# Replacements in a nanobody against a Nocardia WXG100 protein

A glutamine projected from a helical face of the target, a WXG100 family type VII secretion protein from Nocardia, into a cluster of hydroxyl groups on the starting nanobody. All structures and binding changes described here were computed, and none was measured in the laboratory.

Target sequence: MGFKASAPQMDKFSQDMQKKHDDIAGLITAAHQIADNVNNPSFQGQAGRAFQSAMEEFLAAASKLNEELNTNAQTVKTIASQFSDSELENYKRIHAADMVEVPQLKM

Starting nanobody: QVQLVESGGGLVQPRGSLRLSCAASGFTSEFVGSSWYRQAPGKEREMVSTIDSNGKYINYSDSVKGRFTISRDNAKNTVYLHMNSLKPEDTAVYYCNAYSSSGRPWGQGTQVTVSS

The predicted pose of the binder on its target:
């Protein structure tokens, strides 16, 4: 199993995850607005209340998943900051001297 | 357990300005988005403005577009509604809510009165 990664690659991945998190927050916000607009005079009553309740439960769950996406993005960012290209190159040089074949890190 | 507290309402003359604040407390979870609604006596509650947590999705009702600006300060967990060129028809109780993983909490409202 080969794994090859660099701190710039992991930082880019974290940035992409954060962008997705931000985009999803906008979609959830827009969905709330759309759901509110469905509850007009023509869609009042029991069916409208059921729709609103279902949408609120769904969107709360979507919000929870998006929180987890952000947490994961921060974790990747932390790993990237701990794992610079210079530190990775220094690690490879040291372990090459021990003559132990070390699997390459790959993202 | 998020608590929302609106502030900044009051009595103002026509063409005046107010800034409403909606401060969240009670946890460190992120807001996904937030909205301002208003309800005048005898009327249904109506949307005024909406913003997501990143400012990428912003919407205004036609009645306030160009006069009101929604903004946010994530460091303070606060959403603002900057109201300019106020008219008597803007008189209402203004409510904020927040979209979060815990549901959709609402504040208790702040009264805005625009009198000639």
């Amino acid at each position: 199993m080969g794994f090859k990664a660099s701190a710039p690659q992991m930082d880019k991945f974290s940035q992409d995850m954060q962008k997705k998190h931000d985009d999803i927050a906008g979609l959830i916000t827009a969905a709330h607005q759309i759901a509110d607009n469905v509850n007009n005079p023509s869609f009042q009553g029991q069916a409208g209340r059921a729709f609103q309740s279902a949408m609120e439960e769904f969107l709360a769950a979507a919000s929870k998943l998006n929180e987890e996406l952000n947490t994961n993005a921060q974790t990747v960012k932390t790993i990237a900051s701990q794992f610079s290209d210079s530190e990775l190159e220094n690690y490879k040089r040291i372990h090459a001297a021990d003559m132990v074949e070390v699997p390459q890190l790959k993202m | 357990q998020v608590q929302l507290v609106e502030s900044g309402g009051g009595l103002v003359q026509p063409r005046g300005s107010l800034r409403l604040s909606c401060a969240a407390s009670g946890f460190t979870s992120e807001f996904v988005g937030s909205s301002w609604y208003r309800q005048a006596p005898g009327k249904e509650r109506e949307m005024v403005s909406t913003i997501d947590s990143n400012g990428k999705y912003i919407n205004y009702s036609d009645s306030v577009k160009g006069r009101f600006t929604i903004s946010r300060d994530n460091a303070k967990n606060t959403v603002y509604l900057h109201m300019n060129s106020l008219k008597p028809e803007d008189t209402a109780v203004y409510y904020c809510n927040a979209y979060s993983s815990s549901g959709r909490p609402w504040g208790q409202g702040t009264q805005v009165t625009v009198s000639s």

Numbering runs sequentially along each chain and follows no antibody scheme. The glutamine, Q33, formed hydrogen bonds with binder Y37, T50 and Y99. Each design was built on the template, the best design up to that point, and compared with it.

## R104D

Binder R104 in CDR3, which formed a salt bridge with target D36, was replaced with aspartate. The change was predicted to be strongly affinity-reducing. No reliable pose emerged, probably because the reversed charge turned attraction to D36 into repulsion.

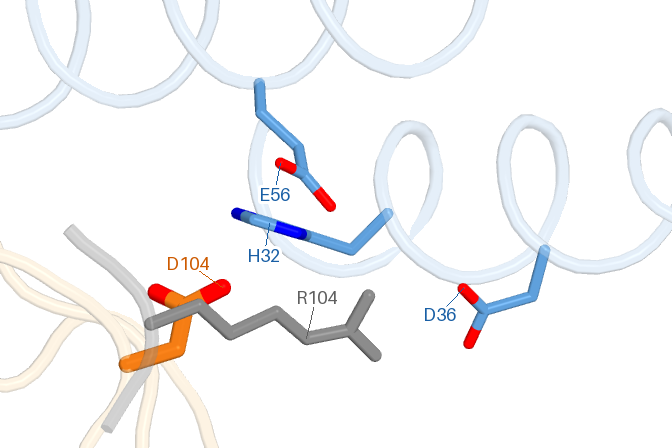
R104D near target H32, D36 and E56, with the old side chain gray, the new one orange and target residues blue. The close-ups each come from a single predicted structure, whose polar contacts are dashed; some don't hold up in repeat predictions, and the text doesn't count them.

## S53T/Y99H

Binder S53 in CDR2 grazed target A25, while Y99 in CDR3 lay against T29 and H32 and hydrogen-bonded to Q33. S53T/Y99H rendered the binder less potent in the prediction. T53 stayed marginal, and H99 kept the packing without the hydrogen bond. Target Q33 also exchanged its bond with binder T50 for bonds with Y57 and N59. The missing tyrosine hydroxyl was a plausible cause, although neither replacement was isolated.

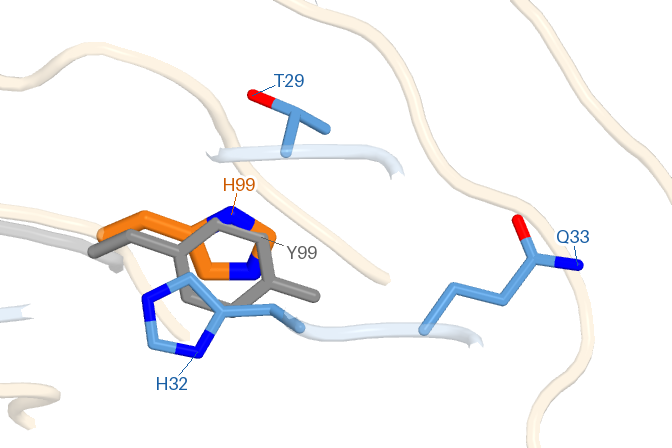
Y99H beside target T29, H32 and Q33.

## E30S/S53T

Binder E30 in CDR1 hydrogen-bonded to target H21 and rested against H21 and E67, while S53 lay at the edge of A25. The E30S/S53T variant was predicted to bind about as well as the template, which was retained. S30 touched only E67 and T53 remained peripheral, suggesting that the H21 bond contributed little.

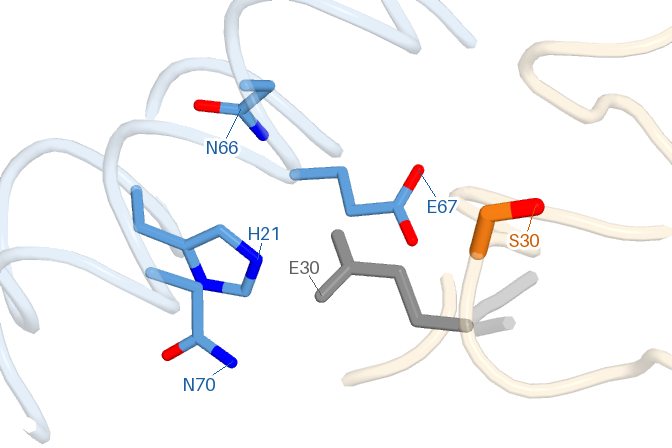
E30S with target H21, N66, E67 and N70.

## D52Y

Tyrosine replaced binder D52, a CDR2 residue seated against target G26 and T29. Compared with the template, D52Y produced much looser predicted binding. The complex could not be modelled with confidence. Glycine lets a partner approach a helix closely, and there was probably no room for an aromatic ring.

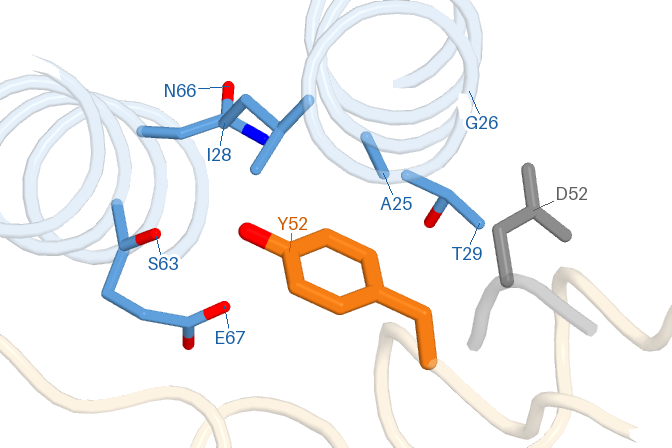
D52Y with target residues including A25, G26 and T29.

## E30D/Y57R

This design shortened binder E30, the partner of target H21 and E67, and put arginine in place of Y57, which covered target T29 and A30 from CDR2. The computed effect on binding was severely detrimental, with no dependable pose. A charge may have suited that small, uncharged patch poorly, but the two replacements could not be separated.

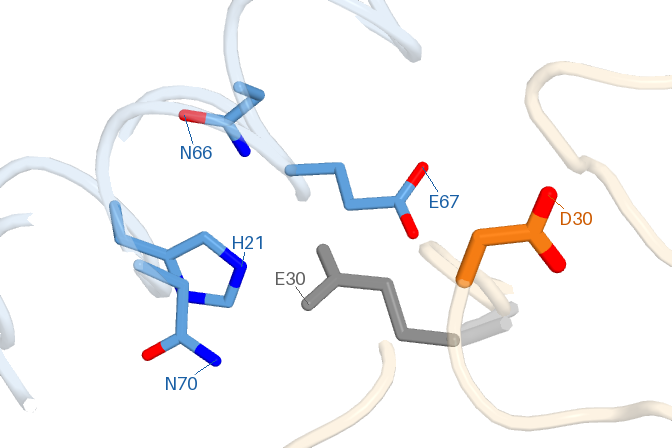
E30D near target H21, E67 and N70.

## V32Y

Binder V32 in CDR1 nestled among target A25, I28 and S63, with a backbone hydrogen bond to T29. V32Y was an affinity-reducing change in the model. Y32 kept those contacts and added a hydrogen bond to target H32, and binder Y57 gained one to Q33, but E30 lost its hold on H21. The ring may have shifted the loop, so that added contacts did not mean a better fit.

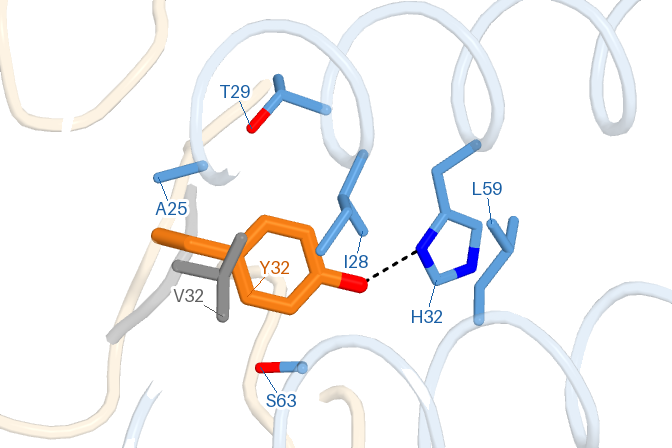
V32Y among target A25, I28, T29, H32 and S63.

## E30L

Leucine replaced binder E30, removing the carboxylate beside target H21 and E67. The replacement left the binder with lower predicted potency. L30 made no lasting contact, and target Q33 bonded to binder Y57 and N59 instead of T50. Because serine had been tolerated without the H21 bond, a hydrophobic group at this polar edge was the likelier problem.

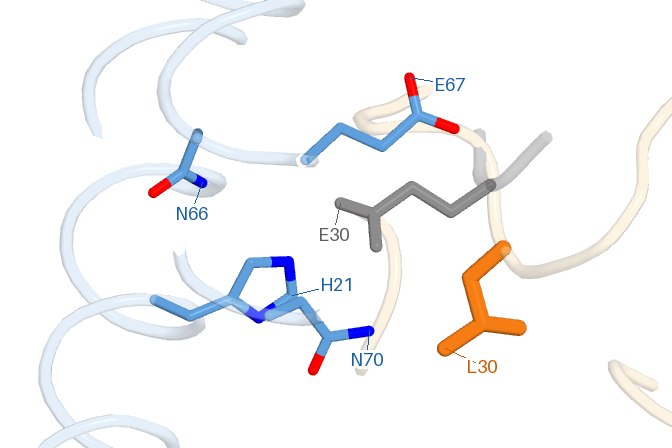
E30L alongside target H21, E67 and N70.

## Y57L

Binder Y57, which lay over target T29 and A30, became leucine. This variant was predicted to bind the target less well. L57 retained both contacts and reached G26, while the hydrogen bond from binder T50 to target Q33 gave way to one from N59. A flat ring may have suited this surface better, though the contacts offered no clear explanation.

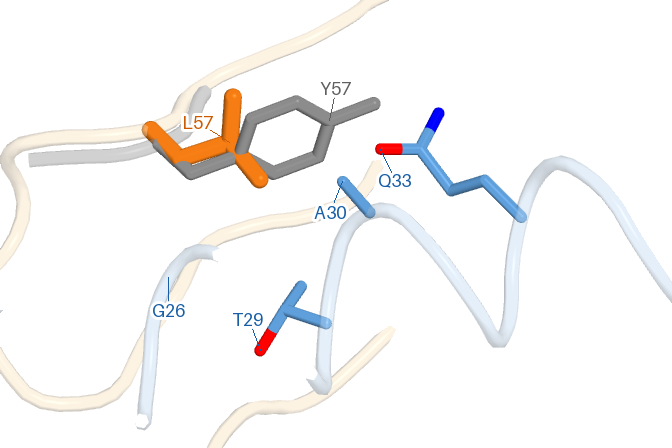
Y57L against target G26, T29, A30 and Q33.

## N54G

Binder N54 in CDR2 touched and hydrogen-bonded to target D22, and glycine removed its side chain. Relative to the template, N54G produced tighter modelled binding, and it became the new template. G54 only brushed D22 and A25, but binder D52 now met A25, and K56 settled against D22 and D23. Glycine's backbone freedom probably let the loop bring its lysine to the acidic pair.

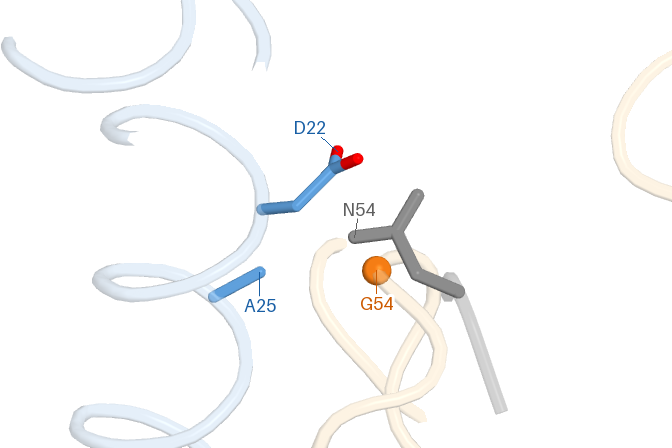
N54G next to target D22 and A25.

## S35Y

On the N54G template, tyrosine replaced binder S35, a CDR1 residue hydrogen-bonded to target Q33. The predicted effect was highly detrimental. Y35 pressed against T29, H32 and Q33 without that bond. Q33 lost its bond to binder Y37 and its packing with T50, engaging Y57 and N59 instead, and binder V32 left target S63. The ring apparently crowded the polar network around the glutamine.

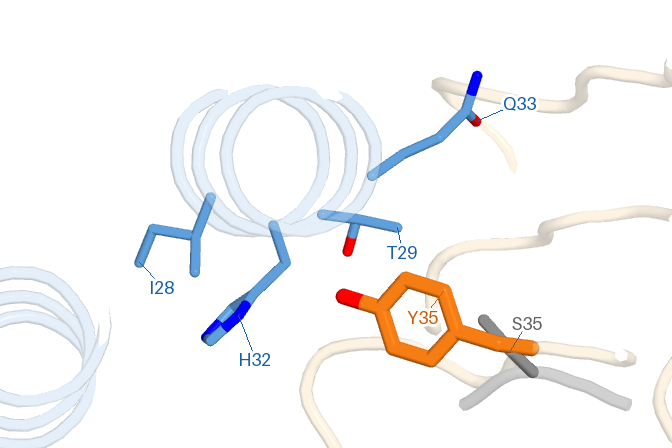
S35Y with target I28, T29, H32 and Q33.

## E30S

Binder E30, still touching and hydrogen-bonded to target H21, was replaced with serine, this time without S53T. The change was computed to be affinity-neutral and was not carried forward. S30 merely skimmed target E67, again implying that the H21 bond was dispensable.

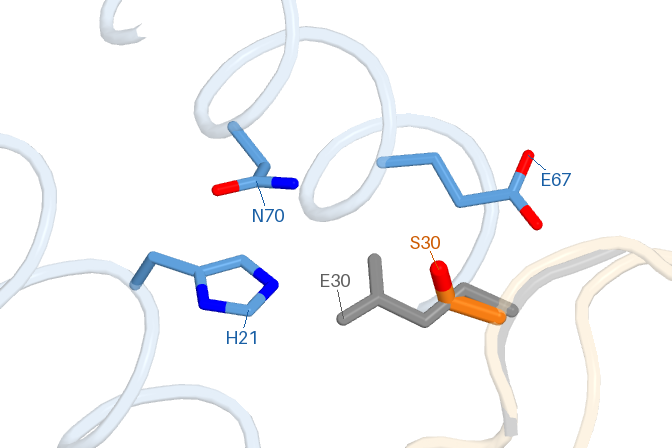
E30S near target H21, E67 and N70.

## G33L/Y99H

Binder G33 in CDR1 made glancing contact with target T29, and Y99 engaged T29, H32 and Q33. G33L/Y99H rendered the binder far less potent in the prediction, and no convincing pose was found. Leucine may have collided with the helix, compounding the loss of the tyrosine, but its separate effect was unknown.

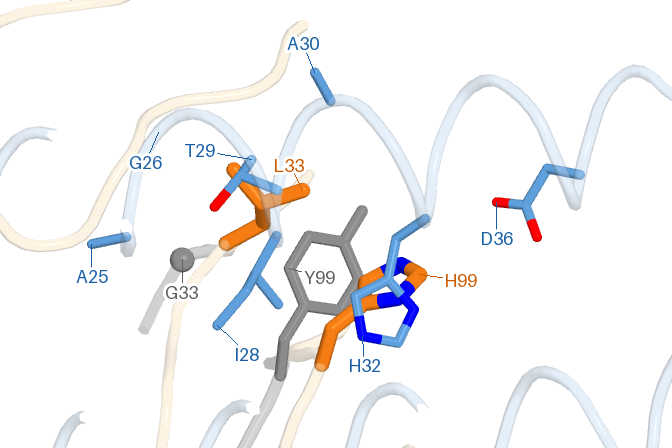
G33L/Y99H laid onto the template's pose, with target residues including T29 and H32.

## S101F

Binder S101 in CDR3 sat against target S63 and K64 and hydrogen-bonded to E67. With phenylalanine there, the variant was predicted to bind much worse. F101 touched the same residues but could not form the bond. The bond from binder E30 to H21 and the contact of K56 with D23 also disappeared. A bulky ring seemed ill suited to this charged stretch of helix.

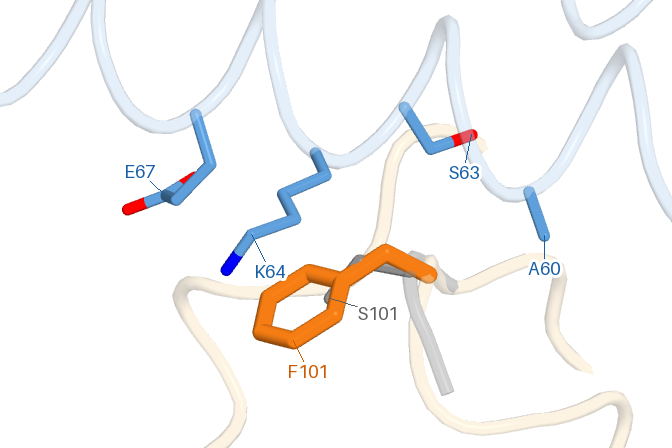
S101F beside target A60, S63, K64 and E67.

## E30P/I51W

Proline replaced binder E30, the partner of target H21, and tryptophan replaced I51 in CDR2, which scarcely reached target T29. The effect on modelled binding was detrimental. P30 had no stable contact, and W51 remained marginal. Binder V32 lost its contacts with A25, I28 and T29, although Y37, Y57 and Y99 gained others. Either replacement could have displaced CDR1.

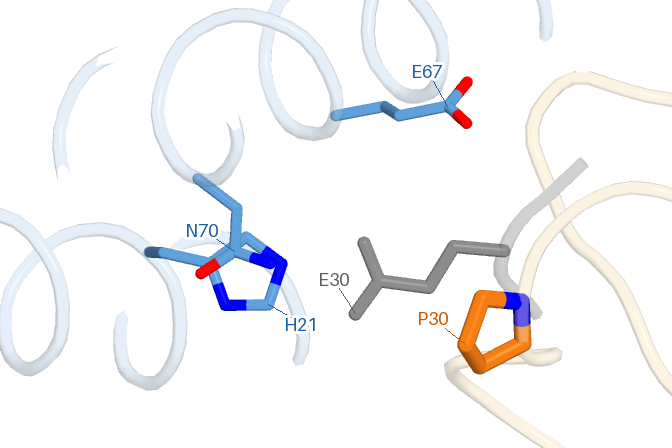
E30P with target H21, E67 and N70.

## V32T/S100T

Threonine replaced both binder V32, which sat among target A25, I28 and S63, and S100 in CDR3, which lightly touched A60 and S63. The pair was predicted to be affinity-enhancing and joined N54G in the template. T32 kept the packing against A25 and I28 and the backbone bond to T29, and it added a hydrogen bond to S63. T100 stayed peripheral, and binder S35 lost its bond to Q33. A hydroxyl on a valine-sized side chain plausibly explained the gain, though S100T may have contributed.

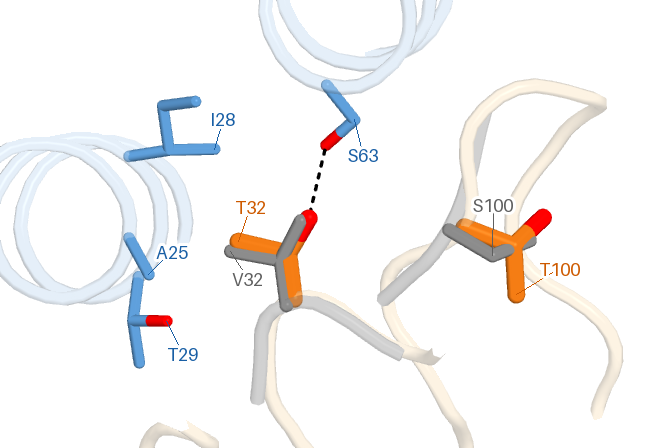
V32T/S100T with target A25, I28, T29 and S63.

## G33N/D52R

In the updated template, binder G33 grazed target T29, while D52 fitted against A25, G26 and T29 and hydrogen-bonded to the G26 backbone. By comparison, G33N/D52R produced far looser predicted binding. The binder could not be placed reliably. Both replacements added bulk near T29, so crowding by either was a reasonable inference.

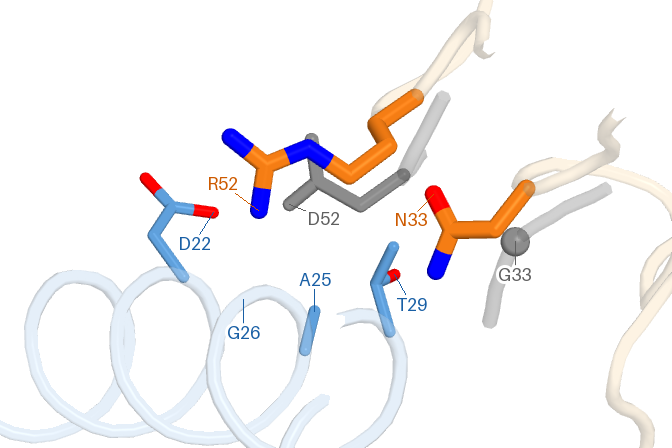
G33N/D52R near target D22, A25, G26 and T29.

## S101Y

Tyrosine replaced binder S101, which still contacted target S63 and K64 and hydrogen-bonded to E67. The predicted effect on binding was strongly detrimental. Y101 kept the packing but lost the E67 bond, and binder Y57 no longer rested on Q33. Together with S101F, this suggested that a ring was too large here, with or without a hydroxyl.

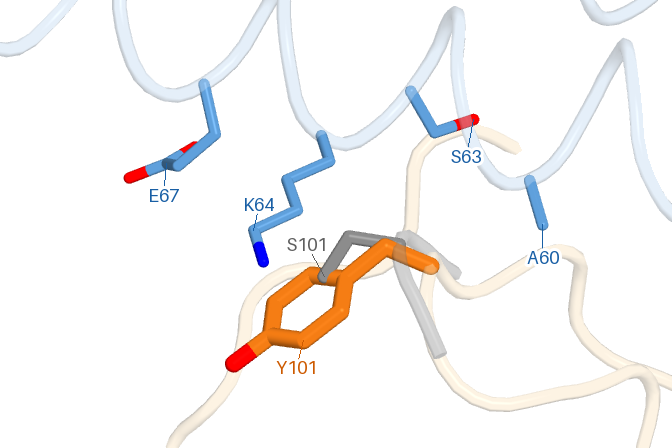
S101Y beside target A60, S63, K64 and E67.

## The combined design, V32T/N54G/S100T

The best design carried V32T/N54G/S100T. It was predicted to bind far better than the starting nanobody, with moderate confidence in the modelled interface.

Final sequence: QVQLVESGGGLVQPRGSLRLSCAASGFTSEFTGSSWYRQAPGKEREMVSTIDSGGKYINYSDSVKGRFTISRDNAKNTVYLHMNSLKPEDTAVYYCNAYTSSGRPWGQGTQVTVSS

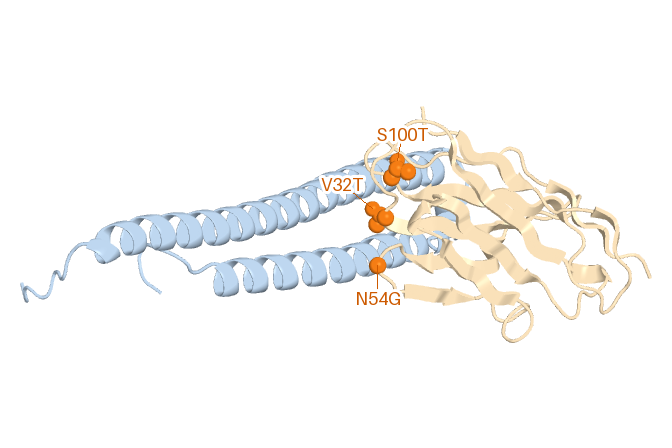
The final complex, with the target pale blue, the binder pale orange and the side chains changed from the start as orange spheres.

The predictions favored a binder that fitted closely over target A25, G26, I28, T29 and A30, using a compact threonine at binder position 32, aspartate at 52 and tyrosines at 57 and 99. Binder hydroxyl groups served the polar residues, with T50 and Y99 bonding to target Q33, Y37 to D36, T32 to S63 and S101 to E67. Positive charges met the acidic flanks, where binder R104 paired with target D36 and E56, and K56 paired with D23, apparently helped by glycine at 54.

The predictions disfavored charge reversal at binder position 104, aromatic rings at 32, 35, 52 and 101, and leucine at 30 or 57, although position 30 accepted serine. Enlarging binder G33 and replacing Y99 also looked unfavorable, but only in combination with other replacements.